# Reading a nanobody interface on 3-hydroxyacyl-ACP dehydratase

The surface in question spans short helices, neighboring strands and loops of a 3-hydroxyacyl-ACP dehydratase from Actinomycetes. The binder is a nanobody (VHH). All structures and binding effects here are inferred by computation, not observed.

Target sequence: MTSPVLAVPRPVREPARDEGSGAWSAGFSVTITGDEPVFAGHYPDFPIFPGVCVMECVRRAAEAVMPPGAEGARLAAVESCRFLTAVHPGDELGIELSWSPRGEDWRCVARVETERGRAASIRLRYRREDPA

Starting binder: EVQLVESGGGVVQPGGSLRLSCAASGSTVSNYLMAWYRQAPGKQRELVALISEGGSPSSADSVKGRFTISRVNAKDTVYLQMNSLRPEDTALYYCYMEKSSGGNWGGYWGQGTLVTVSS

Here is the predicted structure of the unmutated complex.
């Protein structure tokens, strides 16, 4: 699957279940280079990686490590998304994911960090698609 | 309150064209990044194209050369021109506005417009 965003998340911590909470967590790293097409217009002379592009990196990472039992679930909502600090060319994004069940749905919480601290906090809701 | 209303979807044969529109109310579009997503039955929602505040577009490789995002700020409207449509382009298409000037959640979604490519 290709994307308007060139950056591709790399696994850096294999998914594991926390025995206490039951949460399924994993870690990814993403290198943001100046080659991203969006930087031509966002912004000349002071490039900033847009929130939609950060979210795209998070979505791809989340879907790469879906927990057992969630394979049929599809993104149903972005429950919250906060962008706290700017992401620039040359930044390395650290993405920490935590999946947990929510009734018949699933929630994926992502913390995104750069060298300057928390860049984003994102909470996704996944839902099993209804039979046709 | 910000609302995005998509239109222009419909049924079209393979090789055909459609133009989707996204009209904003409760906000202008001129200062914000706009995007189109799609979600086909049984698939994940995927980012298809985005356009910066300054009008610089970008699109997924799977639709490059076929889909063009554009904006007309005076109408508070964003478009997705879809040419050479294929059955795999069948999906519900969503407009998205990134309105994130330092606050909490700053993204807005439309309700979607259905595109069906079928002979």
């Amino acid at each position: 699957m290709t994307s308007p965003v060139l950056a591709v998340p790399r696994p850096v911590r294999e998914p594991a279940r926390d025995e206490g909470s039951g949460a399924w967590s994993a870690g990814f790293s993403v290198t943001i280079t100046g080659d991203e097409p969006v930087f031509a217009g966002h912004y000349p002379d002071f490039p900033i990686f847009p929130g939609v592009c950060v979210m795209e990196c998070v979505r791809r990472a989340a879907e790469a490590v879906m927990p057992p039992g969630a394979e049929g679930a599809r993104l149903a909502a972005v429950e919250s998304c906060r962008f706290l600090t700017a992401v620039h060319p040359g930044d390395e994004l650290g993405i920490e994911l935590s999946w947990s069940p929510r009734g018949e749905d699933w929630r994926c919480v992502a913390r995104v960090e750069t060298e300057r601290g928390r860049a984003a906090s994102i909470r996704l809701r996944y839902r099993r698609e209804d039979p046709a | 309150e910000v609302q995005l209303v998509e239109s222009g979807g419909g049924v079209v044969q393979p090789g055909g064209s459609l133009r989707l529109s996204c009209a904003a109310s409760g906000s202008t579009v001129s200062n914000y990044l706009m995007a189109w997503y799609r979600q086909a039955p049984g698939k994940q929602r995927e980012l298809v194209a985005l356009i910066s505040e300054g009008g610089s577009p970008s699109s997924a490789d799977s639709v490059k050369g076929r889909f063009t995002i554009s904006r007309v700020n005076a109408k508070d409207t964003v478009y997705l021109q879809m040419n050479s449509l294929r059955p795999e382009d069948t999906a519900l298409y969503y407009c998205y506005m990134e309105k994130s000037s330092g606050g909490n959640w700053g993204g807005y979604w439309g309700q979607g417009t259905l595109v069906t490519v079928s002979s």

Numbering is sequential along each chain, not an antibody scheme, and residues are the binder's unless marked as the target's. Each variant is built on and compared with the template, the best design so far.

## 1. E98->P/N104->D

If E98->P/N104->D is made in CDR3, does binding suffer?

Prediction: Yes, it suffers. Proline removes an acid and restricts the backbone, while aspartate adds an acid further along. Neither design settles into a reliable pose, so contacts cannot explain the decline. The starting design remains the template.

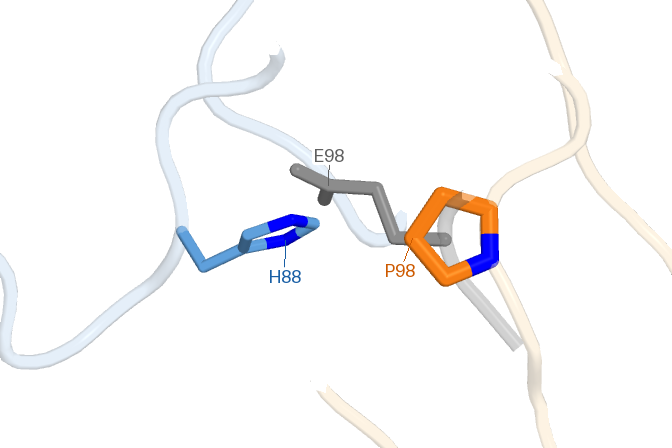
E98->P near target H88, with the old binder laid onto the new pose; old side chains are gray, new ones orange and target residues blue. In every panel, a dashed line is a polar contact in that particular model; the text counts only contacts that most of the models share.

## 2. E53->A/W105->Y

Does E53->A/W105->Y weaken or strengthen association with the target?

Prediction: It weakens it. CDR2 loses a carboxylate and CDR3 gets a smaller aromatic ring. Placement is again uncertain in both designs, leaving the cause open. Neither change is kept.

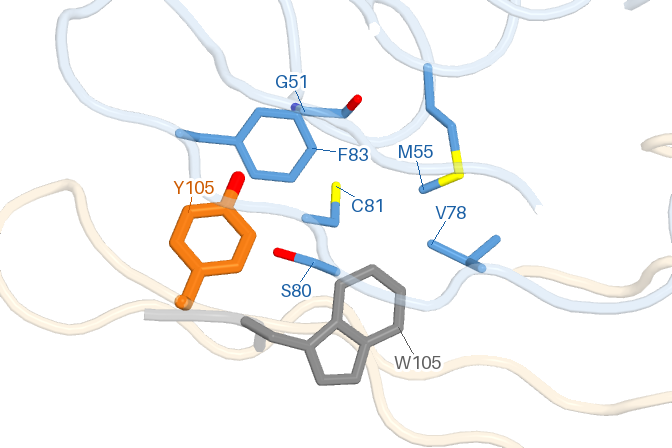
W105->Y with target M55, V78, C81 and F83.

## 3. S52->A/S59->T

With S52->A/S59->T in CDR2, does the binder hold on more firmly?

Prediction: No, about as firmly as before. The variant does take a definite position, with A52 against target G41 and T59 grazing target P4, but these small side chains bring no clear advantage. The template stays.

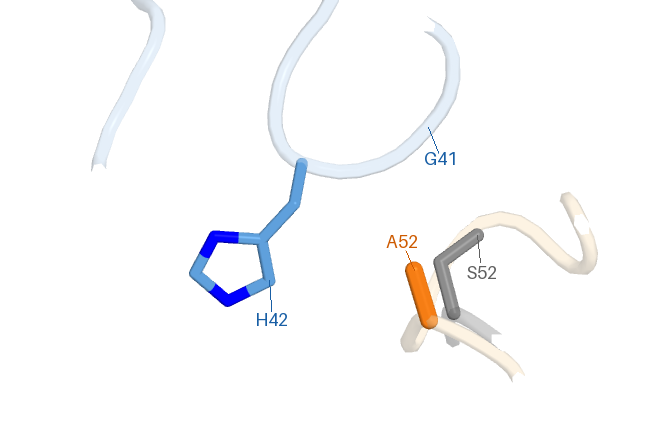
S52->A with target G41 and H42.

## 4. Y96->V/N104->I

Does Y96->V/N104->I, both in CDR3, impair binding?

Prediction: No, it improves binding. The binder now has a credible pose, in which I104 brushes target C81 and R82 and V96 makes no lasting contact. Such light contact hardly explains the gain; either hydrophobic replacement might help by reshaping the loop. This variant becomes the template.

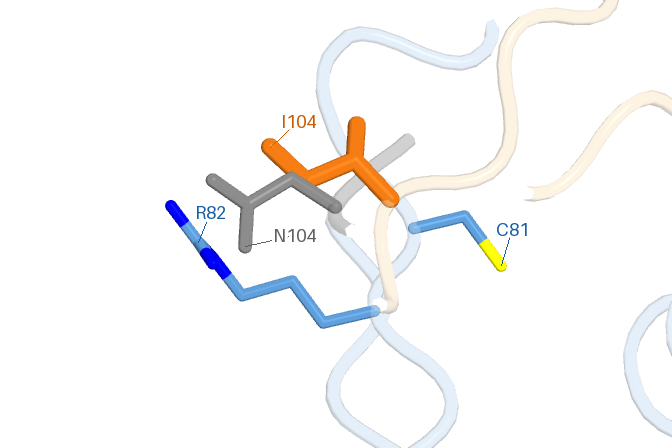
N104->I with target C81 and R82.

## 5. L50->V/S59->N

Does the CDR2 variant L50->V/S59->N hold onto the target as well as before?

Prediction: No, it holds on less well. In the template, L50 rests against target V38 and S59 skims target P4. The variant cannot be placed reliably. Valine may be too short for that hydrophobic contact, though N59 could also contribute. Both changes are dropped.

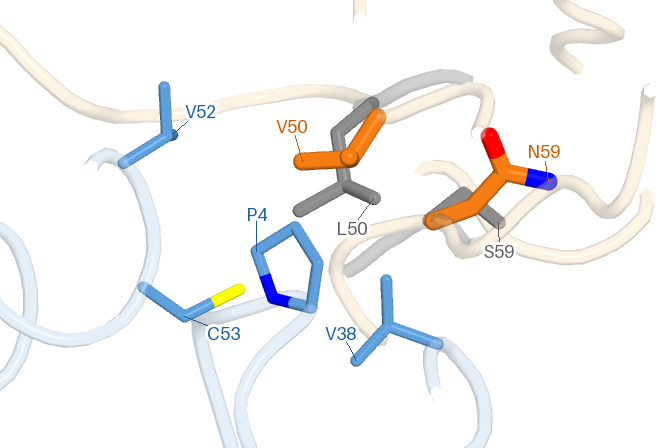
L50->V/S59->N with target P4, V38, V52 and C53.

## 6. E53->Q/W105->E

What happens to affinity when E53->Q/W105->E is introduced?

Prediction: Affinity falls sharply. In the template, E53 lies against target Y43 and hydrogen-bonds to it. W105 covers target M55, V78, C81 and F83, with a backbone-to-backbone hydrogen bond to that C81. The variant has no dependable pose, plausibly because a charge suits this greasy patch poorly, although E53 also loses its charge. The template stands.

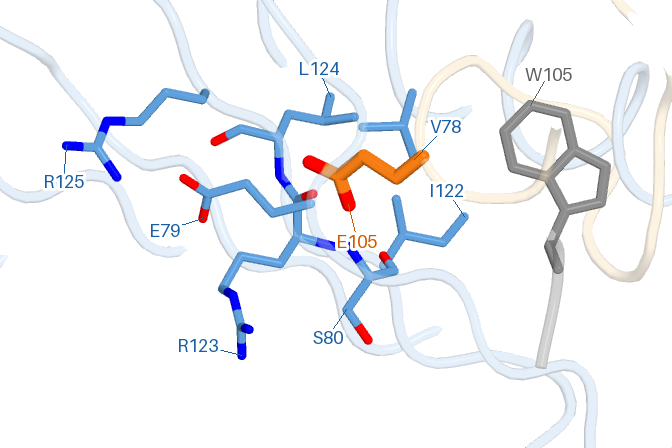
W105->E, laid onto the earlier pose, with target V78, E79, S80 and I122 through R125.

## 7. E53->D/I104->G

If E53->D/I104->G is made, does binding suffer?

Prediction: Yes, severely. The binder's position becomes uncertain. Aspartate keeps the charge but may not reach target Y43, while glycine removes the side chain that brushes target C81 and R82 and may loosen CDR3. Neither is retained.

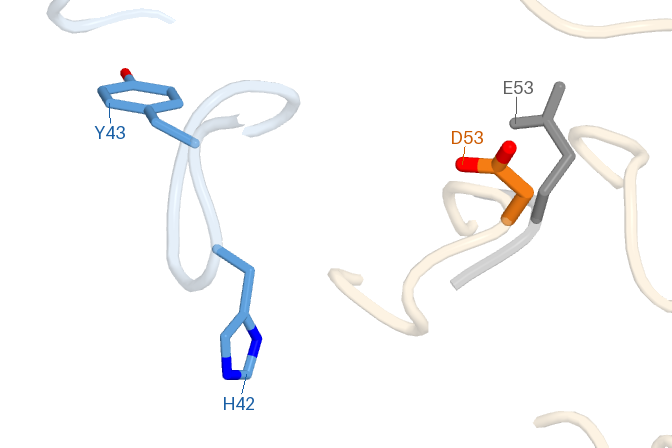
E53->D with target H42 and Y43.

## 8. N31->G/G107->L

Does N31->G/G107->L weaken or strengthen the association?

Prediction: It strengthens it greatly. Position 31 in CDR1 has no stable target contact before or after. G107 in CDR3 has none either, but L107 nestles among target V52, M55, C81 and F83. Filling this hydrophobic patch is the likelier cause, though the changes are not tested apart.

The surroundings adjust too. W105 leaves target M55 and gains a backbone-to-backbone hydrogen bond with target F83. I104 gains contact with target L84, and E98 stops packing against target V52. Framework Q39 replaces R45 in hydrogen-bonding to the backbone of target L75. This variant is the new template.

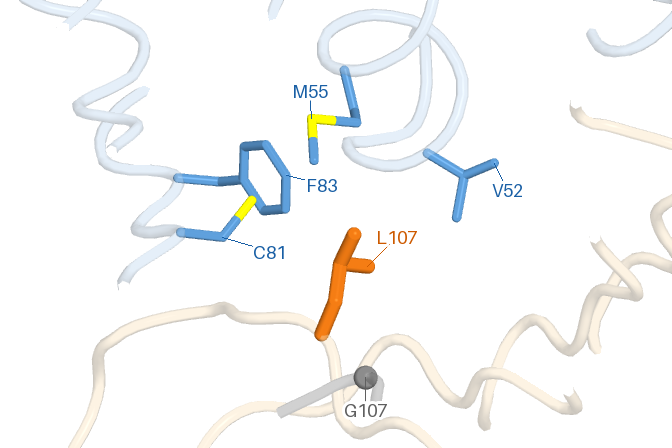
G107->L with target V52, M55, C81 and F83.

## 9. E53->Q/E98->F

With E53->Q/E98->F, does the binder hold on more firmly?

Prediction: No, far less firmly. The template's E98 sits against target P50 and G51 and hydrogen-bonds to the backbone of target G51 and V52. Phenylalanine's ring cannot make those bonds, and glutamine may be a poorer partner for target Y43. No reliable pose remains, and the variant is discarded.

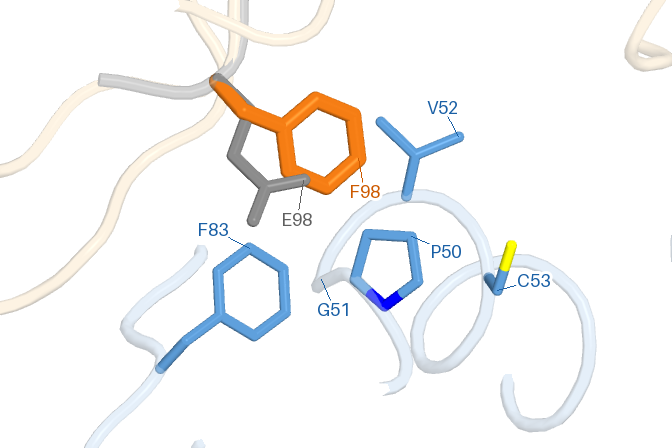
E98->F, laid onto the earlier pose, with target P50, G51, V52, C53 and F83.

## 10. E98->W/G106->W

Does E98->W/G106->W, both in CDR3, impair binding?

Prediction: Yes, it is badly impaired. The binder docks differently. Position 98 gives up its hydrogen bonds, and its tryptophan meets target I48 and V78. G106 only grazes target C81 and F83, whereas W106 lies against target A77. The bulky rings probably do not fit the earlier arrangement, so the template stays.

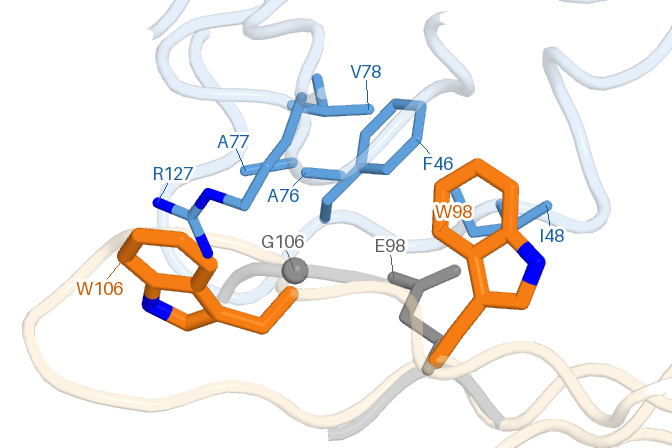
E98->W/G106->W, with the old binder laid onto the new pose, near target F46, I48, A76, A77, V78 and R127.

## 11. S59->M/I104->V

Does S59->M/I104->V hold onto the target as well as before?

Prediction: Yes, about as well. Like serine, M59 only skims target P4. I104 contacts target R82 and L84, and the shorter valine keeps only R82, suggesting that the L84 contact is dispensable. Without a gain, neither change is adopted.

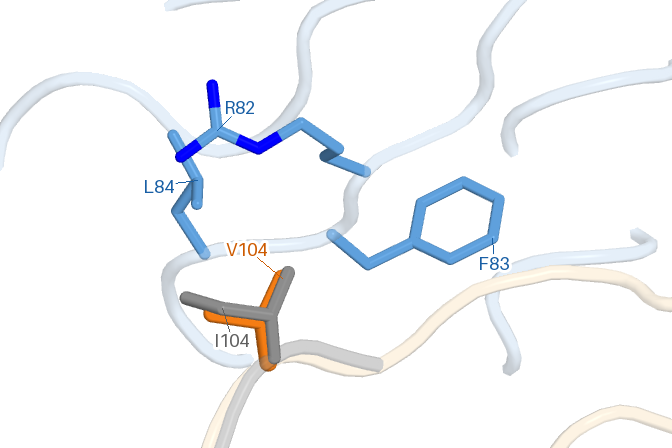
I104->V with target R82, F83 and L84.

## 12. E53->F/L107->E

What happens to affinity when E53->F/L107->E is introduced?

Prediction: Affinity falls steeply, and the pose becomes unreliable. F53 cannot hydrogen-bond to target Y43, and E107 would put a charge where leucine meets target V52, M55, C81 and F83. Either mismatch could be responsible. The template is unchanged.

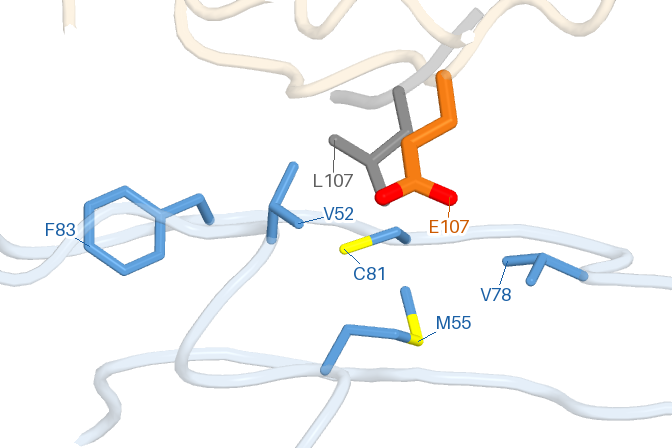
L107->E with target V52, M55, V78, C81 and F83.

## 13. L50->E/E98->K

If L50->E/E98->K is made, does binding suffer?

Prediction: Yes, heavily. The variant finds no convincing placement. Glutamate is an unlikely partner for the nonpolar target V38, and lysine cannot accept hydrogen bonds from the backbone of target G51 and V52. Both changes are set aside.

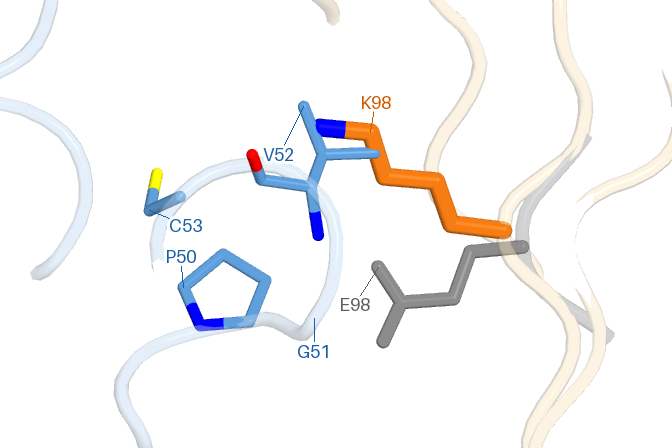
E98->K, laid onto the earlier pose, with target P50, G51, V52 and C53.

## 14. E98->L/W105->Y

Does E98->L/W105->Y weaken or strengthen the association?

Prediction: It weakens it greatly. Leucine approximates glutamate's size but lacks its hydrogen-bonding oxygens. Tyrosine could in principle keep the backbone bond to target F83, but offers less ring surface against it. With no trustworthy pose, their effects cannot be separated. The template stays.

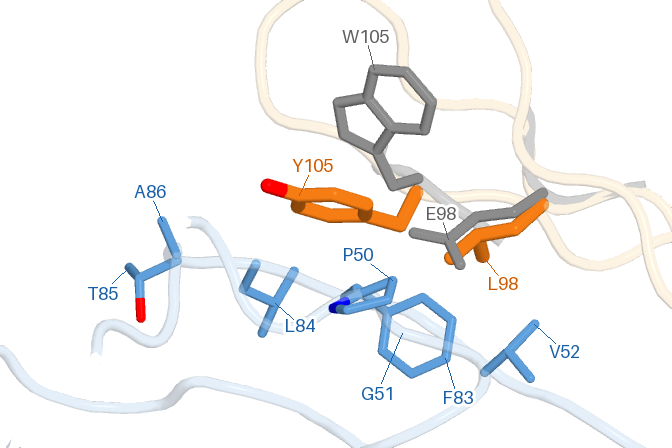
E98->L/W105->Y, laid onto the earlier pose, with target P50, G51, V52 and F83 through A86.

## 15. S56->G/L107->Q

With S56->G/L107->Q, does the binder hold on more firmly?

Prediction: No, less firmly. In CDR2, S56 brushes target A40 and G41, and G56 only the latter. Q107 keeps target C81 and F83 but loses V52 and M55. Framework Y37 also leaves target V52, while S52 gains contact with target H42. A polar amide probably fills the hydrophobic patch less well than leucine. Neither change is kept.

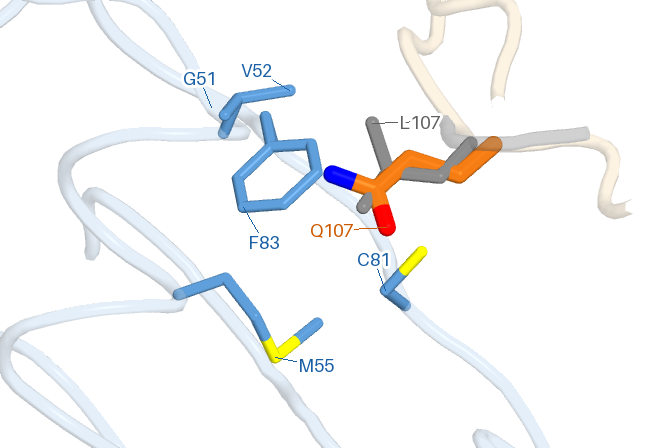
L107->Q with target G51, V52, M55, C81 and F83.

## 16. L50->A/S58->K

Does L50->A/S58->K, both in CDR2, impair binding?

Prediction: Yes, greatly. A50 no longer reaches target V38. S58 grazes target P4 and P37, whereas K58 leans on that P37. Y37 and L47 lose target V52, and I104 loses target L84, while E46 and S62 pick up target M1. The new contacts apparently cannot offset the lost hydrophobic packing. The template stands.

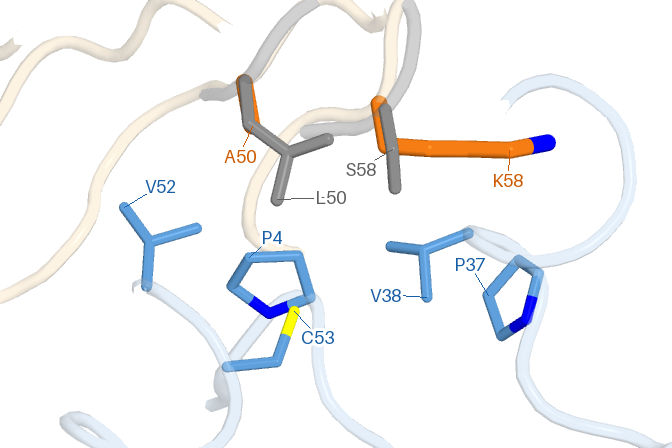
L50->A/S58->K with target P4, P37, V38, V52 and C53.

## The resulting design

Variant 8 is the best overall. It carries N31->G/Y96->V/N104->I/G107->L, has a confidently modelled interface and is predicted to bind far better than the start.

Final binder: EVQLVESGGGVVQPGGSLRLSCAASGSTVSGYLMAWYRQAPGKQRELVALISEGGSPSSADSVKGRFTISRVNAKDTVYLQMNSLRPEDTALYYCVMEKSSGGIWGLYWGQGTLVTVSS

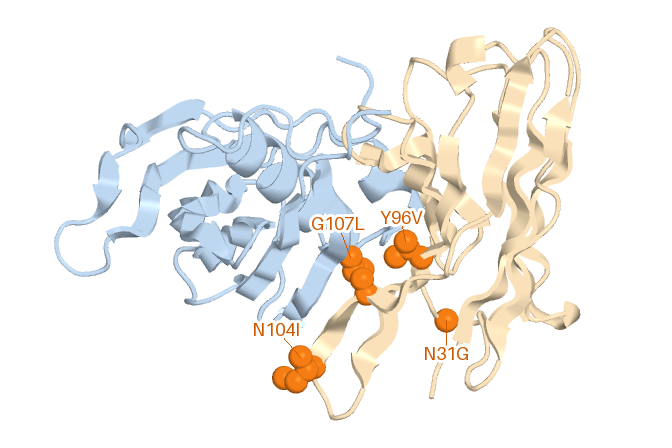
The final complex, with the target pale blue, the binder pale orange and side chains that differ from the start as orange spheres.

## What this target wants

Because the changes come in pairs, individual preferences are inferences. The predictions favor a hydrophobic center: leucine at 107 against target V52, M55, C81 and F83, tryptophan at 105 beside target F83, and leucine at 50 reaching target V38. L33, A35, Y37 and L47 also gather around target V52, and W109 covers target V78.

They also favor glutamate at 98, for the backbone of target G51 and V52, and at 53, for target Y43. Every variant replacing either fares worse. Framework Q39, G42, Q44 and R45 add hydrogen bonds around target R59, R74 and L75, but are untested. Position 104 appears to accept isoleucine or valine, and position 59 serine or methionine.

The predictions argue against charged or polar side chains at 107, acids or smaller residues at 50 and 105, and bulky, nonpolar or positive replacements for E98.